Student: How does a binder grip a surface where exposed aromatic rings and prolines sit among charged side chains? The target is a putative BSD-domain protein from Plasmodium, possibly just one domain of it.

Target sequence: MGNKQGKRKKYELCEIQYEKEFELKPPWQELIIWALEDLNASLNIAIIKNIIEEIKDITASAESFFNITEGHCIGGFMFDNKYVTWASFLLTEIKSLKKVRYYIVPKLISEDEFWLKYFSTIKMIIVKHAFESKKQ

Starting minibinder, 77 residues: MTEEERQKEIRDLKQALKILRAMAEDAAEGIAWMRKGKKEEPEYAAKYQAQEESYQSAYRGAKKLIKQAEKRLKELQ

This is the structural model for those sequences.
């Protein structure tokens, strides 16, 4: 769980504050930890809920997908087992993701390009919220 | 094998089955979408056909692994 960047403690790289009544379904906790692995950030549950809603908005339409994902690219991205597992959970949780993917793949972009854009944008959204939470 | 090891394998198999079943369902739905695309947009038929075959392969692979996991789960219970 912890990272190598000399951050203050292994469990403090990405602290997620859980309410007793609220539990993150897969893959949300893993996505947040993954996105913030190189940052010293702590997110409260209200911010995490906003992150989840913004991620769902990526695929509100095919147009929103292309506009929101524009310019985001994880260097060296490979659609490997980690991302496949996360994608499977997200496709179950987000109906609009299923629809947009079936509509644009393979006609407009390839399967690999779709997931590259999607996960790159997820990372950017999470990092943005972590950065903005520090201003508050 | 210890009881702790047996229970861990059971938990792991149940989680794997949840993922595999989701993958099979997605592949089946994908097949239907690609077949629809071939009919509605024949100018892209080769792309739709290639993607359909990918979903068919994923579906068959997921179904095979589901059967293996179910068999192993039955052996452990």
């Amino acid at each position: 769980m912890g990272n190598k960047q000399g951050k203050r403690k292994k469990y403090e790289l990405c602290e997620i504050q859980y309410e007793k009544e609220f539990e993150l379904k897969p893959p949300w906790q893993e996505l947040i930890i993954w996105a913030l692995e190189d940052l010293n950030a702590s997110l409260n549950i209200a911010i995490i809920k906003n992150i989840i809603e913004e991620i769902k908005d990526i695929t509100a339409s095919a147009e929103s997908f292309f506009n929101i994902t524009e310019g985001h690219c994880i260097g060296g991205f490979m659609f490997d087992n980690k991302y496949v597992t996360w994608a499977s959970f997200l496709l179950t949780e987000i109906k609009s993701l299923k629809k947009v993917r079936y509509y644009i793949v393979p006609k407009l972009i390839s399967e690999d390009e779709f997931w590259l854009k999607y996960f790159s944008t997820i990372k950017m959204i999470i990092v943005k919220h972590a950065f903005e939470s520090k201003k508050q | 094998m210890t009881e702790e090891e047996r229970q861990k394998e059971i938990r792991d198999l149940k989680q794997a089955l949840k993922i595999l079943r989701a993958m099979a369902e997605d592949a089946a739905e994908g097949i239907a979408w690609m077949r629809k695309g071939k009919k509605e947009e024949p100018e892209y038929a080769a792309k739709y056909q290639a993607q359909e075959e990918s979903y068919q392969s994923a579906y068959r692979g997921a179904k095979k692994l589901i059967k293996q996991a179910e068999k192993r789960l039955k052996e452990l219970q």

Tutor: It has to cover nonpolar patches while leaving polar groups with partners or water. Every structure and effect on binding here comes from computation, not measurement.

Student: The first mutant combines E29D and W33Y in binder helix 1. Both original residues touch target Y102, and E29 forms a salt bridge with target K98. What happens?

Tutor: The pair is predicted to be tolerated, without gain, so the start remains the working design. Both still touch Y102, and the shorter acid still reaches K98, which probably explains the tie.

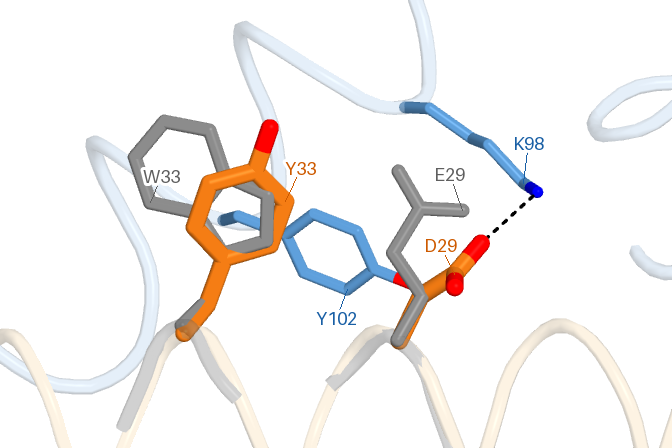
E29D and W33Y beside target K98 and Y102, with old side chains gray, new ones orange and target residues blue. In every panel, a dashed line is a polar contact in that particular model; the text goes by what most predictions agree on, which may be fewer bonds.

Student: What about K64S in helix 2, where the lysine has no consistent target contact?

Tutor: The predicted effect is neutral, and K64 stays. Serine finds no steady partner either, so the position seems to lie outside the interface.

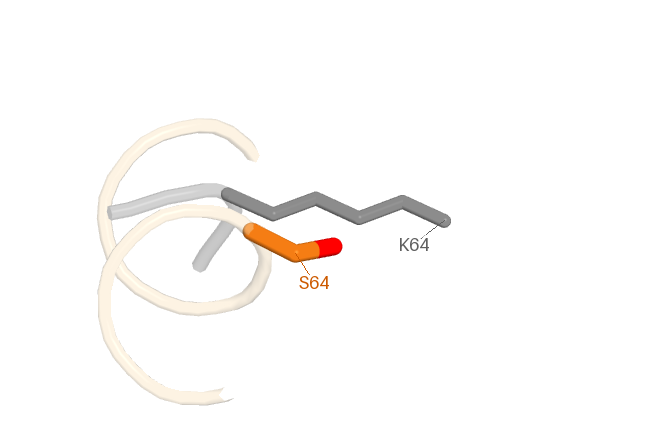
K64S, with no target residue near enough to draw.

Student: K47, also in helix 2, rests against target P106. How does K47G fare?

Tutor: It is predicted to be damaging and is dropped. No reliable binding arrangement emerges. Glycine removes the packing side chain and tends to loosen helices, and either could matter.

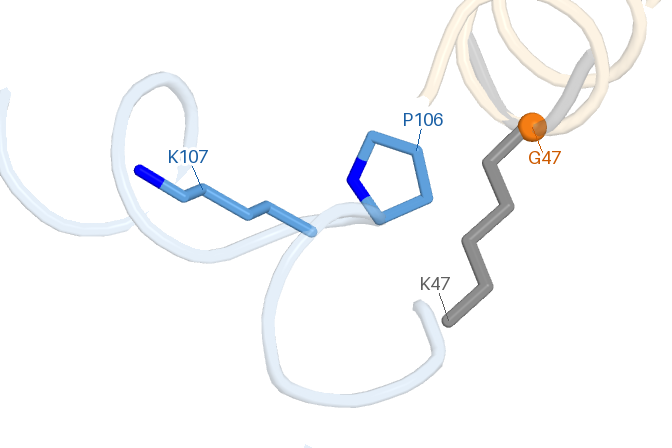
K47G near target P106 and K107.

Student: And E29F with G30M in helix 1? E29 contacts target K98 and Y102, while G30 makes a backbone hydrogen bond to Y102.

Tutor: The predicted effect is negative, so neither is kept. The mutant cannot be placed with confidence. Losing the acid or crowding Y102 could be responsible, but the edits cannot be separated here.

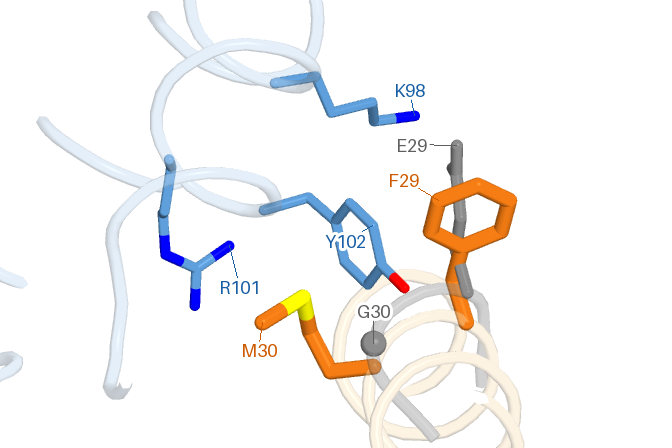
E29F and G30M near target K98, R101 and Y102.

Student: What does W33H do to that tryptophan's contact with target Y102?

Tutor: The edit is predicted to be tolerated, leaving the working design unchanged. Histidine also lies against Y102, suggesting that a smaller ring suffices.

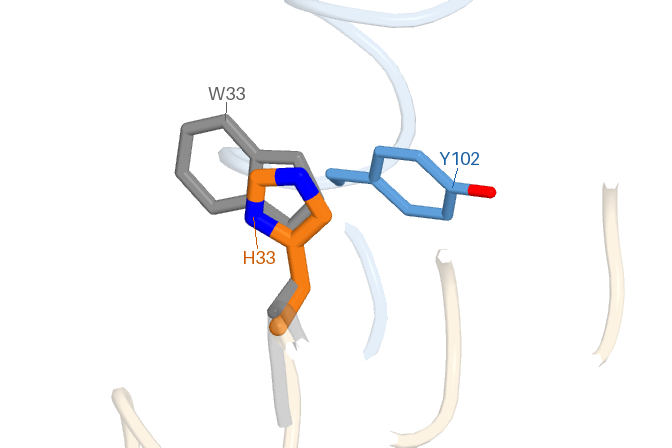
W33H beside target Y102.

Student: Suppose E29, the partner of target K98 and Y102, changes alone, as E29V?

Tutor: That is predicted to be damaging, and glutamate stays. The binding geometry becomes uncertain. Since the aspartate mutant holds up while those with valine or phenylalanine do not, a negative charge facing K98 probably matters.

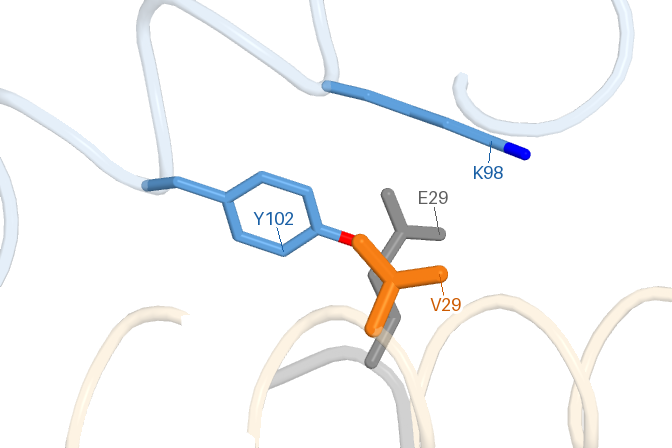
E29V near target K98 and Y102.

Student: How about I19A with E41D? I19 in helix 1 touches target F89, and E41 in the binder's loop packs against target K107 and pairs with its charge.

Tutor: The predicted effect is positive, and this becomes the working design. A19 still touches F89, and D41 keeps the salt bridge without the packing. Binder Y55 also stops packing against target Y102. Less bulk at 19 may let the helix settle better, though neither edit can take the credit alone.

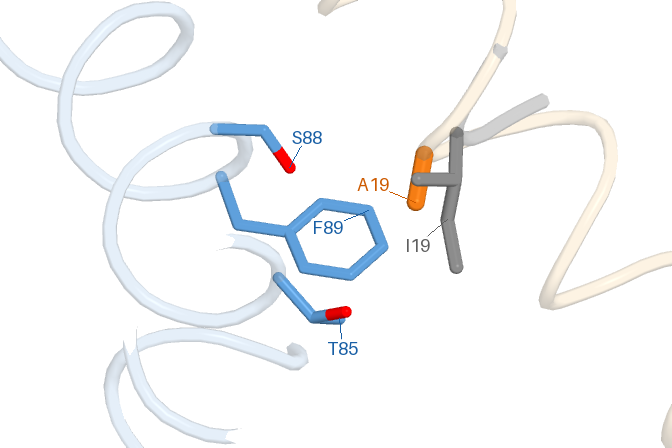
I19A near target T85, S88 and F89.

Student: On that background, W33M replaces the ring facing target Y102 with a flexible chain. What follows?

Tutor: The predicted effect is neutral, so tryptophan remains. Methionine touches Y102 too, so this contact apparently needs no aromatic ring.

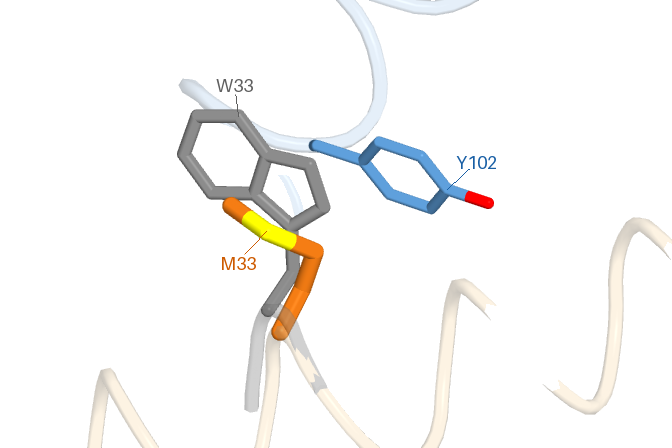
W33M beside target Y102.

Student: Q51 in helix 2 lies against target P106 and hydrogen bonds to target E111. What about Q51M?

Tutor: It is predicted to be severely damaging and is discarded. There is no dependable model of its contacts. Methionine is similar in size but cannot donate a hydrogen bond, which suggests that the link to E111 is important.

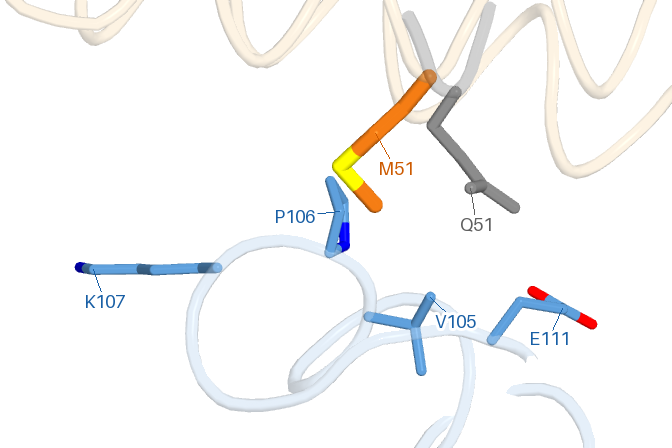
Q51M laid onto the earlier design's pose, near target V105, P106, K107 and E111.

Student: Q15 in helix 1 only grazes target P26 and F89. How does Q15H compare?

Tutor: It is predicted to be advantageous and joins the working design. Histidine packs against F89, plausibly because a flat ring offers that aromatic side chain more surface.

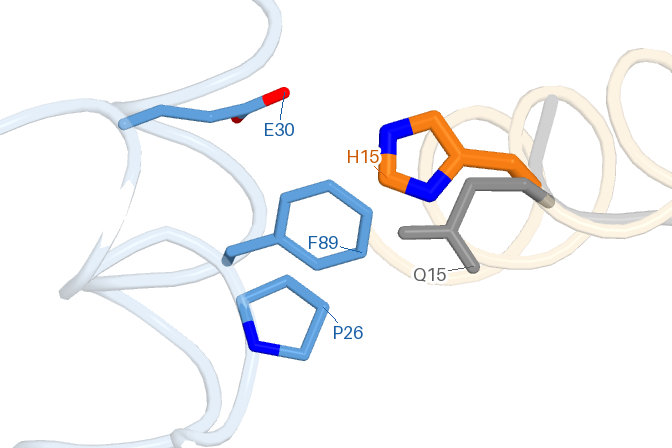
Q15H near target P26, E30 and F89.

Student: One helical turn along, A19 also touches target F89. What does A19L do?

Tutor: The predicted effect is negative, so alanine stays. Leucine still meets F89, but binder K18, A22 and M23 lose their contacts with target F89, S88 and V84, respectively. The larger side chain probably props the helix away, which would also fit the earlier mutant that replaces isoleucine.

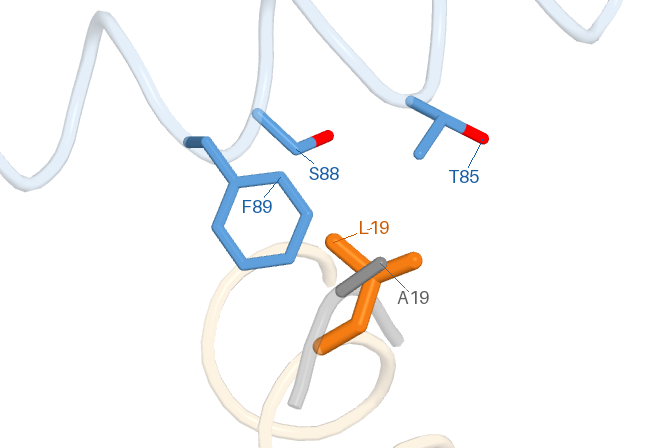
A19L near target T85, S88 and F89.

Student: And Y44E with Y48W? Y44 in the binder's loop rests on target K107, and Y48 in helix 2 on target P106.

Tutor: The predicted effect is strongly negative, and both tyrosines are retained. W48 touches P106 and K107, but E44 has no stable contact, and binder D41 loses its salt bridge to K107. Either edit might disturb the fit around that lysine. Adding an acid near a positive charge does not guarantee a pairing.

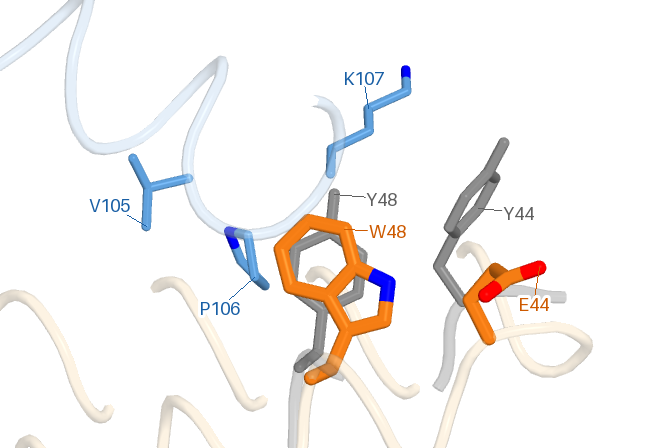
Y44E and Y48W near target V105, P106 and K107.

Student: Returning to K47, which contacts target P106, what happens with K47M?

Tutor: It is predicted to be damaging and is set aside. Yet methionine touches both target P106 and K107, and binder Y55 regains its packing with target Y102. These contacts do not explain the loss.

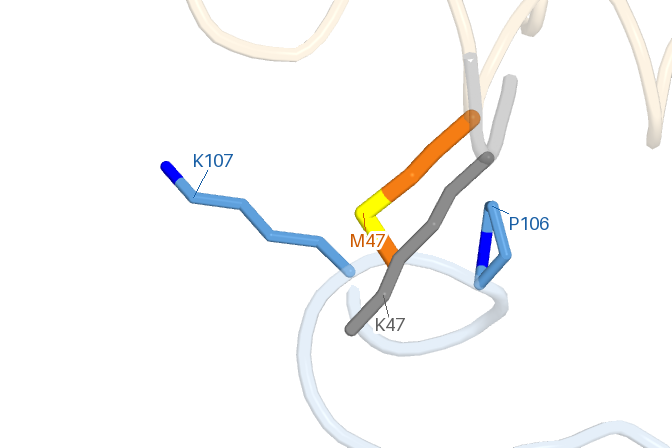
K47M near target P106 and K107.

Student: H15 now sits against target F89. What about H15Y?

Tutor: The predicted effect is positive, and tyrosine enters the working design. It packs against target P26, T85 and F89 and hydrogen bonds to target E30. The larger ring likely covers more of the patch while carrying its hydroxyl within reach of the acid.

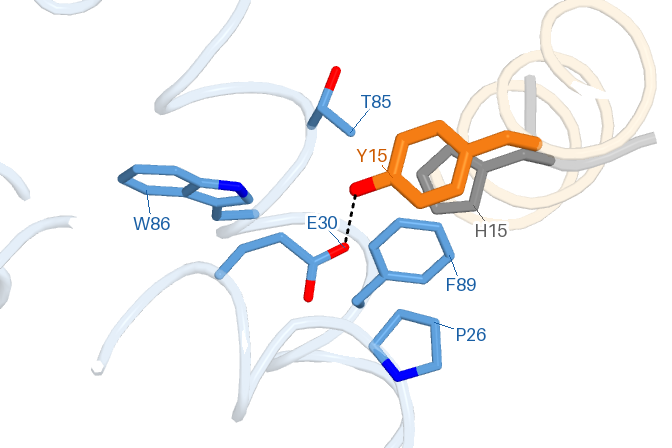
H15Y near target P26, E30, T85, W86 and F89.

Student: What if A19L comes with M34R? In helix 1, A19 touches target F89 and M34 touches target P106.

Tutor: Together they are predicted to be highly damaging, and neither is adopted. The complex has no trustworthy geometry. Leucine is already unfavorable alone, and a charge against the nonpolar proline may add to the cost, but M34R is never seen by itself.

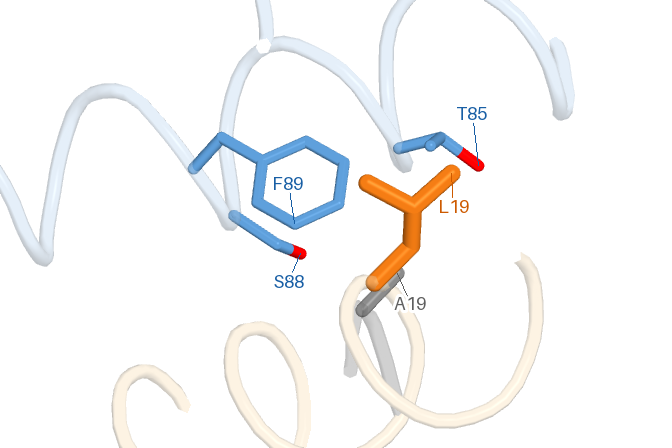
A19L laid onto the earlier design's pose, near target T85, S88 and F89.

Student: A45 in helix 2 has no regular contact with the target. How does A45Y fare?

Tutor: The predicted effect is large and negative, so alanine remains. The mutant finds no convincing placement, and the contacts offer no explanation. Perhaps the bulky ring disrupts the binder's own packing near its loop.

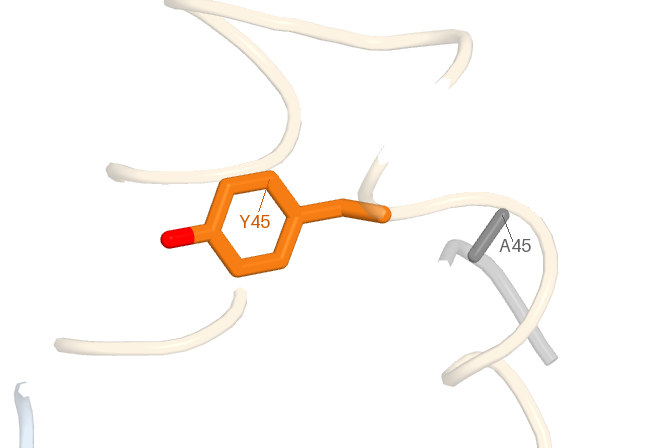
A45Y laid onto the earlier design's pose, with no target residue near enough to draw.

Student: Which design comes out best overall?

Tutor: The one carrying Q15Y, I19A and E41D. It is predicted to bind far better than the start, and its interface is modelled with confidence.

Final sequence: MTEEERQKEIRDLKYALKALRAMAEDAAEGIAWMRKGKKEDPEYAAKYQAQEESYQSAYRGAKKLIKQAEKRLKELQ

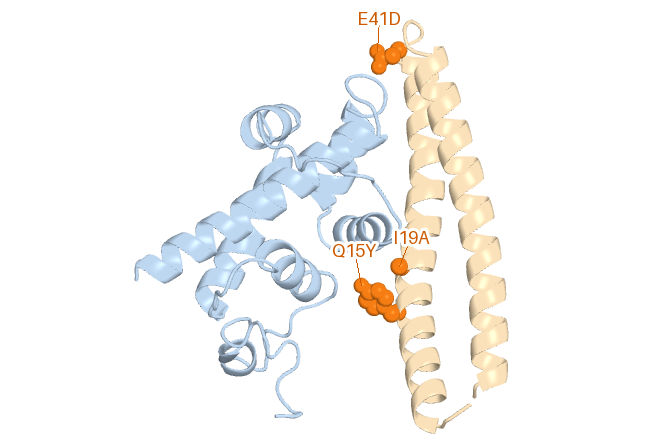
The final complex, with the target pale blue, the binder pale orange and side chains that differ from the start as orange spheres.

Student: So what does this target want from a binder?

Tutor: Along helix 1, the predictions favor tyrosine at 15, a ring that covers target P26, T85 and F89 and also bonds to target E30. They favor a small alanine at 19, which seems to let binder K18, A22 and M23 reach the target. Binder D26, never varied, pairs with target R101 and hydrogen bonds to target Y102, while an acid is preferred at 29, facing target K98. Position 33 accepts several side chains that can lie against Y102.

Around target P106 and K107, they favor keeping binder M34, Y44, K47 and Y48 for packing, with an acid at 41 for the salt bridge. Binder Q51 supplies a hydrogen bond to target E111, and binder Y55, also never varied, supplies one to target R101. They argue against bulk at 19 or 45, nonpolar replacements at 29 or 51, and glycine or methionine at 47. Caution at 30, 34, 44 and 48 rests only on paired edits.